# Substitutions in a nanobody against a pectinesterase inhibitor domain-containing protein

The target was a pectinesterase inhibitor domain-containing protein.

Target sequence: MGLGNKFLAAFLASLALSIFSINPSSEAARVNSAVIGTTNSEFIKSSCQSTTYPHLCYTSLSSHASEIGADPELLARTALTVAVQGARSTSTCLVKMAAQSYNITRREAGAMHDCVEEMRDSVDQIRKSMEEMKELSGPRFEIIMSDVETWVSAALTDQDTCMDGFAGKALDGSLKAAVKLQIRKVAHLTSNALALINNFASSHH

Starting nanobody sequence: QLQLVESGGGLVQAGGSMRLSCAASRNFPVIMMGWHRQAPGKQRELVAKIAKTYIRYADSVKGRFTISRDNTKNTVYLQMNSLKVEDTAVYYCAAAVFQERRRYWGQGTQVTVSS

Folding the sequences together gives this model.
Amino acid sequence: MGLGNKFLAAFLASLALSIFSINPSSEAARVNSAVIGTTNSEFIKSSCQSTTYPHLCYTSLSSHASEIGADPELLARTALTVAVQGARSTSTCLVKMAAQSYNITRREAGAMHDCVEEMRDSVDQIRKSMEEMKELSGPRFEIIMSDVETWVSAALTDQDTCMDGFAGKALDGSLKAAVKLQIRKVAHLTSNALALINNFASSHH
Amino acid sequence: QLQLVESGGGLVQAGGSMRLSCAASRNFPVIMMGWHRQAPGKQRELVAKIAKTYIRYADSVKGRFTISRDNTKNTVYLQMNSLKVEDTAVYYCAAAVFQERRRYWGQGTQVTVSS
Repeated sequence: MGLGNKFLAAFLASLALSIFSINPSSEAARVNSAVIGTTNSEFIKSSCQSTTYPHLCYTSLSSHASEIGADPELLARTALTVAVQGARSTSTCLVKMAAQSYNITRREAGAMHDCVEEMRDSVDQIRKSMEEMKELSGPRFEIIMSDVETWVSAALTDQDTCMDGFAGKALDGSLKAAVKLQIRKVAHLTSNALALINNFASSHH
Repeated sequence: QLQLVESGGGLVQAGGSMRLSCAASRNFPVIMMGWHRQAPGKQRELVAKIAKTYIRYADSVKGRFTISRDNTKNTVYLQMNSLKVEDTAVYYCAAAVFQERRRYWGQGTQVTVSS
């Protein structure tokens, strides 16, 4: 008896009457849950059409469909949570790459140092934005959303500045390729989060 | 295109003070402004940045430098107190515009701290 699925355990302990009750109700509940899940996924998919990376927007958020429902505020907050998790992961990865880099040029070391600092700032600004989103209220809505839009946009610029620091053929190589791969992923998540935040802020009026 | 105009650099004795300013073109939604510096033979480094209530300072200048911004003029200021010879550098203004995925730079102003 697997207790990880409590509904399966319940049906085995029952009499014939509970078997009838469980079977019809369980199938109907599963169908209703599937329909609700499809409807919530359509809300996410539709909302993601306004982002620069609609496929990533959908795939990064669809596993949260039941939590988000059709709530634009929860959609925006979840997208920001996904972005900050990506930013923290990327920041950790860049710090490790910086600590483990050897036989790199002075220009590569400088570009890497700047990128680590830019990502630290980016993480801080996204985290501060999440903290302010928790304080949303009617009287403070406009101020908070303006702060959040400002900081998430600044965080995205920091991520792009890191990528731009590796521009030019003189820096071509495995380090540049690895850094750009990491930054591109988080920049796409951050861009999508900013778009969904802008949509939420605009639609609230 | 956004233009940044720096002013206020020059020569100052150690222990002294100096104020830098940088004006950004009007009618741009500037979300971040700040200062970086580059000493001879060294890489450009952050000094301070400001985006609304978010402010960050380099560790080397905390307690001595203060960044502030006048949004009505799109102008950022750097008040530099208790200046040290190590603060000698070209200071660059930086700015970011809302949803423009790039950073803008001024031409720089020399700050020289003599002992």

All structures and binding outcomes described here were computed predictions, with no experimental measurements behind them.

## 1. Q to N at position 99

Substituting Q to N at position 99, in CDR3, improved predicted affinity. Both residues made a backbone hydrogen bond to target S153, but the shorter asparagine also rested against target L194, as did binder F98 in this variant. Better coverage of that leucine probably helped. The variant became the running best.

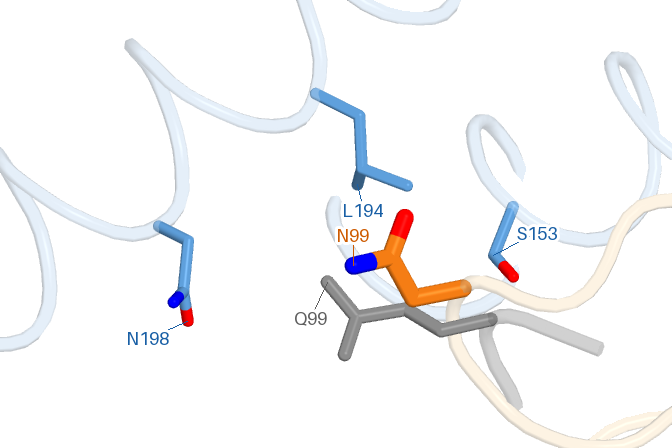
Q to N at position 99 near target S153, L194 and N198, with the old side chain gray, the new one orange and target residues blue. Dashes in these pictures mark polar contacts in a single prediction; a bond that most other predictions lack is treated as absent in the text.

## 2. I to V at position 31 and R to K at position 103

With I to V at position 31 (CDR1) and R to K at position 103 (CDR3), modelled binding improved on the running best. Binder V31 kept the isoleucine's contacts with target T150, S153 and A154. Binder K103 gave up salt bridges to target E118 and D158, gaining contact with T157 and a hydrogen bond to T161, while binder K49 picked up the E118 bridge. This variant alone could not separate the two effects. Both substitutions were carried forward.

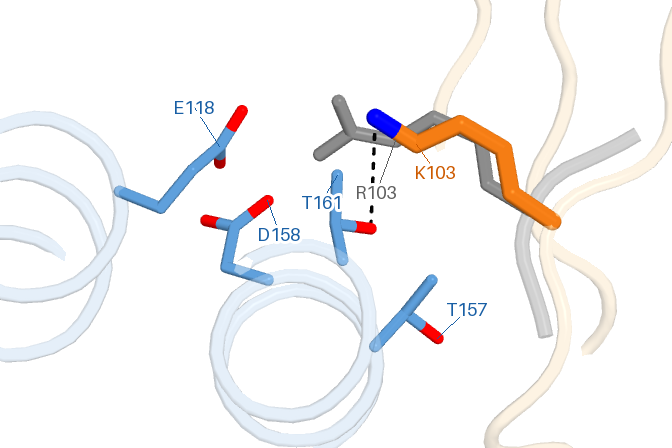
R to K at position 103, near target E118, T157, D158 and T161.

## 3. R to K at position 101

The variant with R to K at position 101, in CDR3, retained about the predicted affinity of the running best. Lysine still lay against target L156 and D160, trading the D160 salt bridge for a hydrogen bond to target Y53. Either long, basic side chain seemed suitable, and arginine stayed.

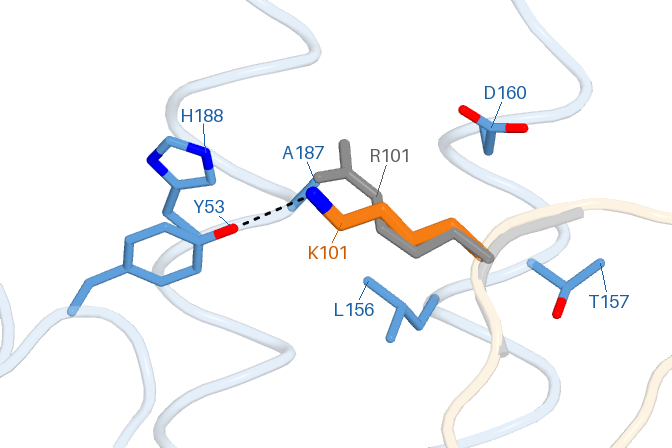
R to K at position 101, near target Y53, L156 and D160.

## 4. F to H at position 98

According to the prediction, F to H at position 98, in CDR3, made binding far worse. Phenylalanine had covered target E149, S153 and L194, which histidine only grazed. The smaller, more polar ring probably suited this patch poorly, and it was dropped.

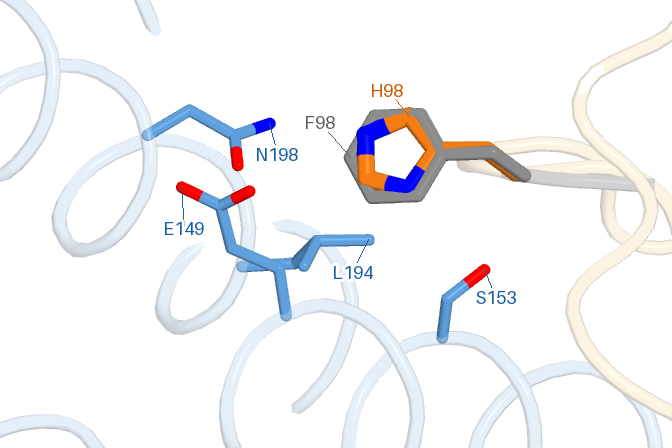
F to H at position 98, near target E149, S153 and L194.

## 5. R to Y at position 102

For R to Y at position 102, in CDR3, the model gave severely impaired binding. Arginine had only brushed target T157, yet the variant could not be placed reliably on the target. The contacts did not explain this, and arginine was kept.

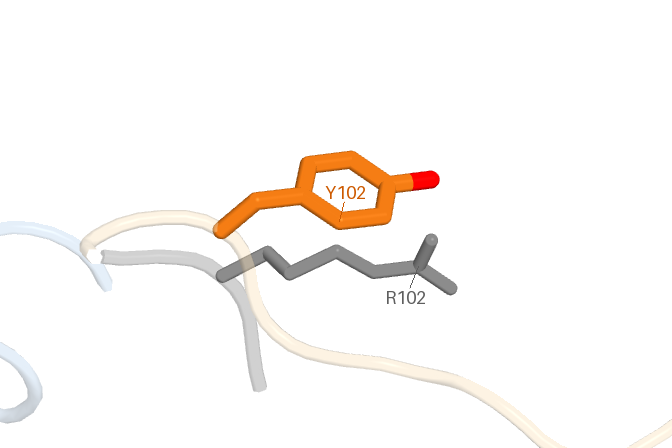
R to Y at position 102, with no target residue near enough to draw.

## 6. F to Y at position 98

With F to Y at position 98, the target was predicted to be engaged about as well as by the running best. Tyrosine preserved the ring's contacts and added a hydrogen bond to target E149, while binder K49 lost its bridge to target E118. Phenylalanine remained.

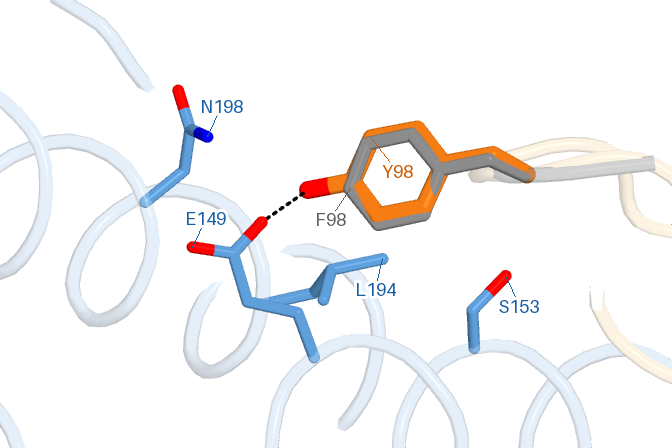
F to Y at position 98, near target E149, S153 and L194.

## 7. N to T at position 99

Substituting N to T at position 99 sharply worsened predicted affinity. Threonine held no stable contact, losing both target S153 and L194, and binder V31, Y54 and F98 also lost some packing. Branching close to the backbone may have disturbed the loop. The substitution was discarded.

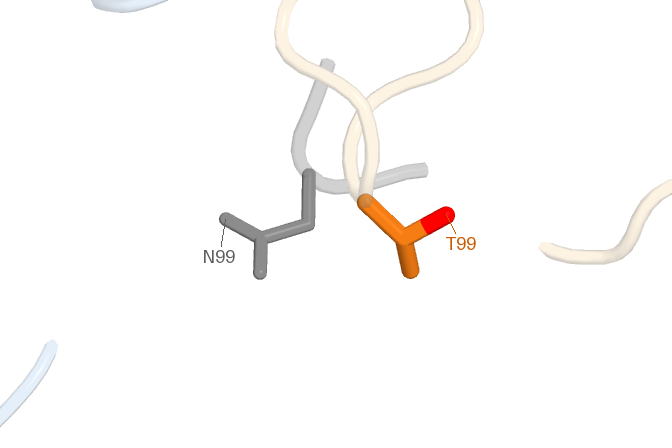
N to T at position 99, with the old binder laid onto the new pose and no target residue near enough to draw.

## 8. V to M at position 31 and K to E at position 49

With V to M at position 31 and K to E at position 49 (CDR2), modelled binding deteriorated greatly. No dependable binding arrangement emerged. Valine had fitted against target T150, S153 and A154, and lysine had bridged target E118, D121 and D158. Added bulk, charge repulsion or both could have been responsible, and neither substitution was kept.

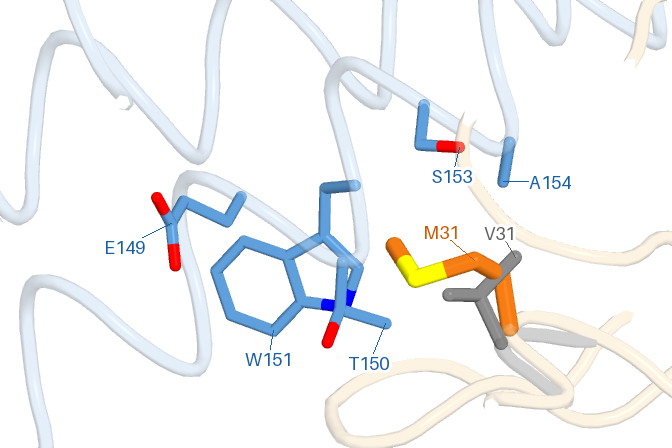
V to M at position 31, with the variant laid onto the earlier pose near target T150, S153 and A154.

## 9. F to L at position 98

The variant with F to L at position 98 roughly retained predicted affinity. Leucine kept only the contact with target E149, and binder V31 and N99 lost some packing. New hydrogen bonds, from binder N99 to target N198 and binder R101 to target Y53, may have compensated. A ring thus appeared dispensable, although the running best was unchanged.

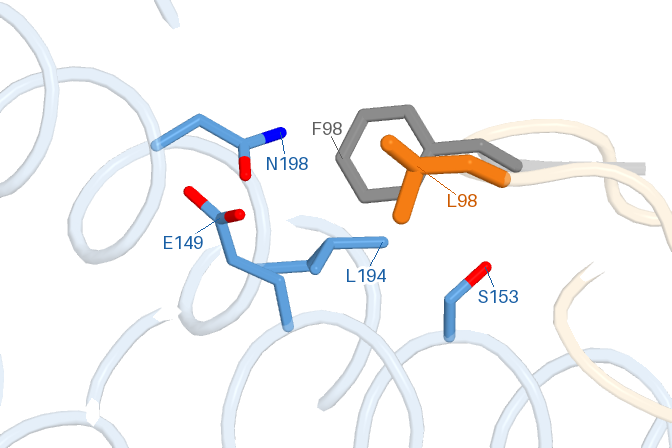
F to L at position 98, near target E149, L194 and N198.

## 10. V to L at position 31

According to the prediction, V to L at position 31 made binding far worse. Leucine touched target S153 and A154 but lost T150, and binder F98 lost target E149 and L194. Gains elsewhere, including a bridge from binder K103 to target D158, evidently did not compensate. Isoleucine had reached T150, so shape probably mattered more than size. Valine stayed.

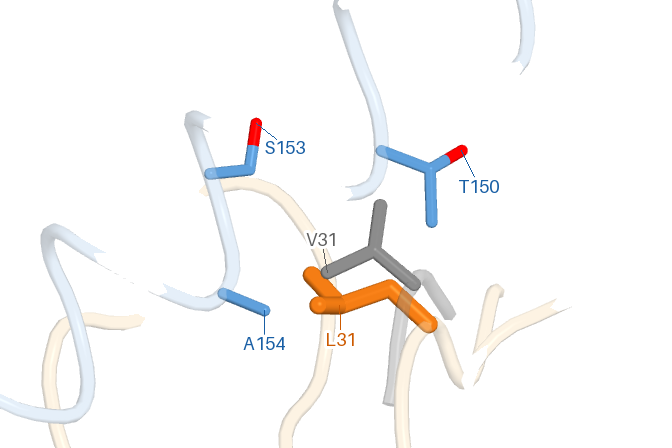
V to L at position 31, near target T150, S153 and A154.

## 11. K to E at position 49

For K to E at position 49 alone, the model gave severely impaired binding. Lysine had paired with target E118, D121 and D158, whereas the glutamate variant had no reliable placement, probably because this acidic cluster repelled it. The substitution was dropped. It sufficed to account for variant 8, leaving the effect of binder M31 unknown.

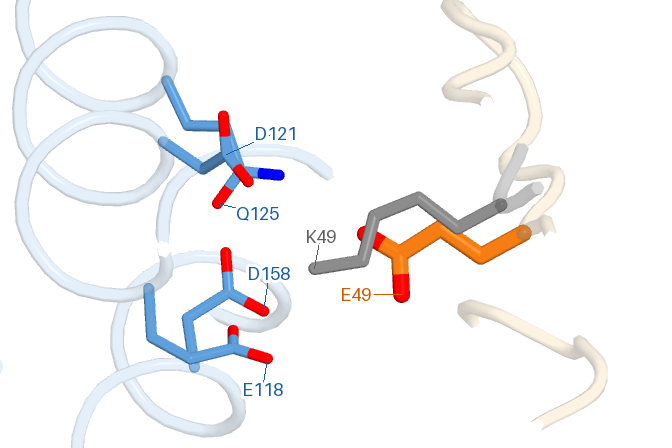
K to E at position 49, near target E118, D121 and D158.

## 12. V to L at position 97

With V to L at position 97, in CDR3, predicted engagement of the target was about the same. Both side chains merely skimmed target S153, so the extra carbon presumably had little to act on. The running best stood.

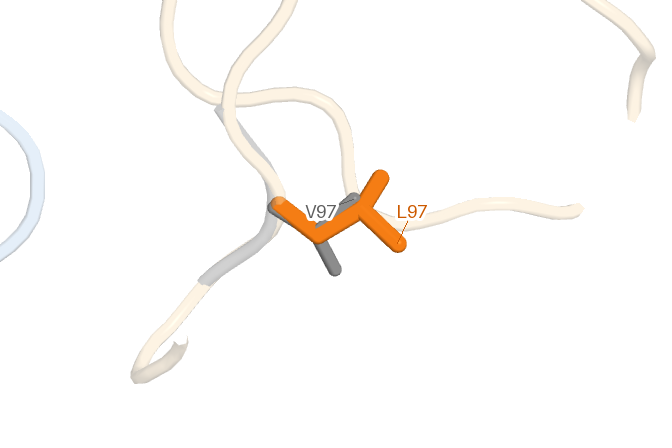
V to L at position 97, with no target residue near enough to draw.

## 13. K to R at position 103

Substituting K to R at position 103 roughly maintained predicted affinity. Arginine recovered its bridges to target E118 and D158 but lost the T157 contact and T161 hydrogen bond, and binder K49 gave up target E118. Since this reversal mattered little, valine at position 31 was the likelier source of the gain in variant 2. Lysine was retained.

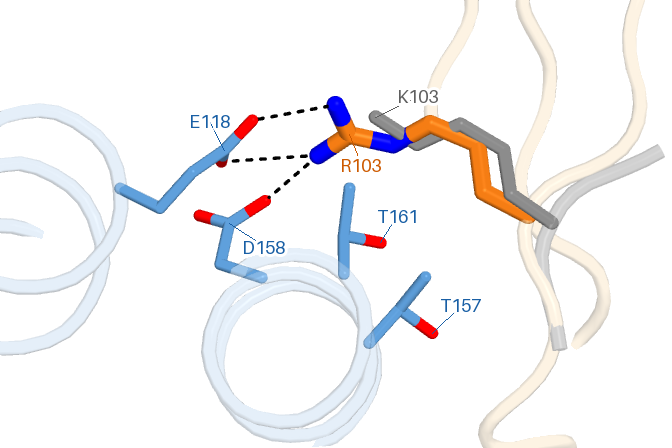
K to R at position 103, near target E118, T157, D158 and T161.

## 14. R to A at position 101

With R to A at position 101, modelled binding fell far below the running best. Alanine still touched target L156 and D160 and made a backbone hydrogen bond to T157, but the D160 salt bridge was gone. Lysine had lost that bridge without penalty, so side-chain length or positive charge in general probably mattered more. Arginine stayed.

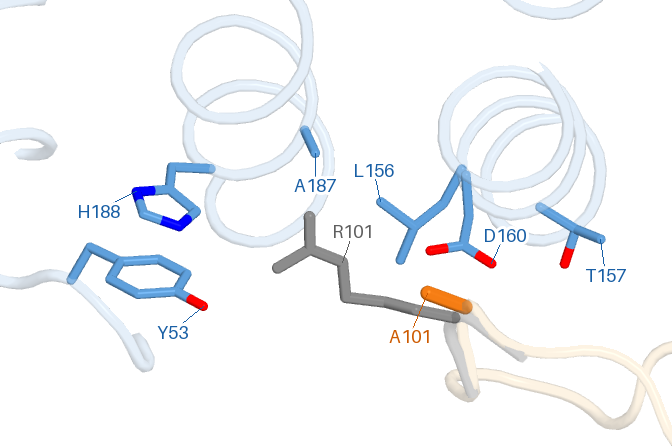
R to A at position 101, near target L156, T157 and D160.

## 15. Y to Q at position 54

The variant with Y to Q at position 54, in CDR2, had diminished predicted affinity. Tyrosine had hydrogen-bonded to target D121 and lain against D124, Q125, K128 and W151. Glutamine bonded to target D124 instead and kept the other packing partners, but probably offered them less surface than a ring. It was not adopted.

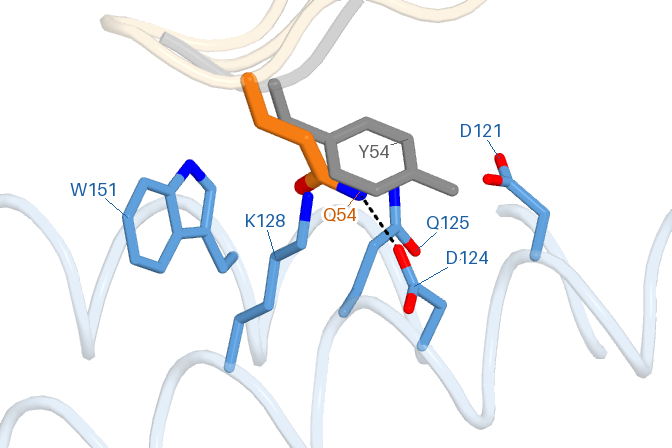
Y to Q at position 54, near target D121, D124, Q125, K128 and W151.

## 16. N to S at position 99

According to the prediction, N to S at position 99 made binding far worse. Serine kept the backbone hydrogen bond to target S153 but did not pack against L194. Glutamine and threonine had also lacked that contact, suggesting that it underlay the advantage of asparagine, which was kept.

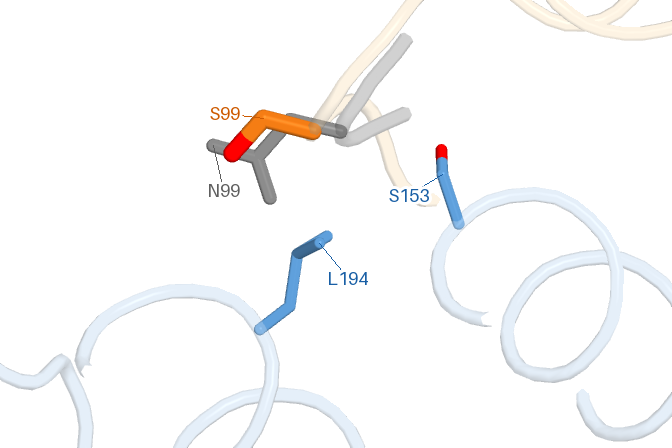
N to S at position 99, near target S153 and L194.

## 17. Y to W at position 54

For Y to W at position 54, the model gave improved binding. Tryptophan lay against target D121, Q125, K128 and W151, and the hydrogen bond moved from D121 to D124. Binder M32 gained contact with target A154 and T157, while binder V31 and K103 lost some packing. As glutamine had also suggested, this site seemed to reward a broad aromatic surface. The variant became the running best.

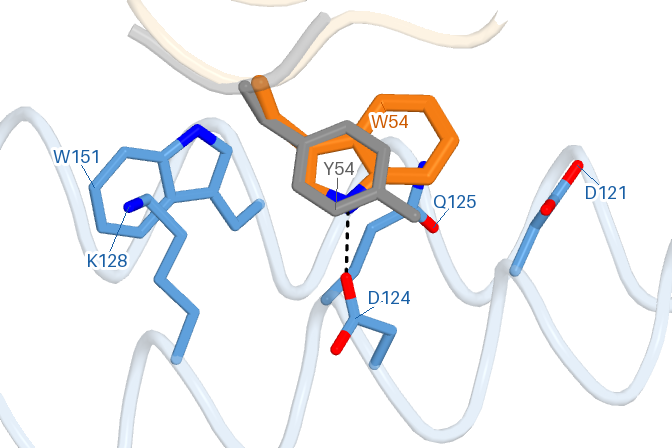
Y to W at position 54, near target D121, D124, Q125, K128 and W151.

## The final design

The best design overall combined I to V at position 31, Y to W at position 54, Q to N at position 99 and R to K at position 103. It was predicted to bind far better than the starting nanobody, with a confidently modelled interface.

Final sequence: QLQLVESGGGLVQAGGSMRLSCAASRNFPVVMMGWHRQAPGKQRELVAKIAKTWIRYADSVKGRFTISRDNTKNTVYLQMNSLKVEDTAVYYCAAAVFNERRKYWGQGTQVTVSS

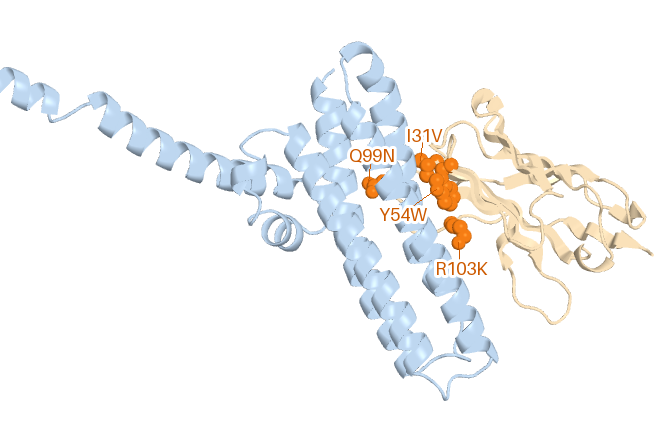
The final complex, with the target pale blue, the binder pale orange and side chains that differ from the start as orange spheres.

## What the predictions favored

On this largely helical, acidic surface, the predictions favored lysine at binder position 49, facing target E118, D121 and D158, and a long basic residue at position 101. Either lysine or arginine served at 103. Binder K52 and R56 also formed salt bridges but were never varied.

For packing, the preferred binder residues were valine at 31, a large aromatic at 54, and asparagine at 99, which reached target L194. Position 98 accepted phenylalanine, tyrosine or leucine.

The predictions argued against an acidic residue at binder position 49, leucine at 31, glutamine at 54, histidine at 98, serine or threonine at 99, alanine at 101 and tyrosine at 102.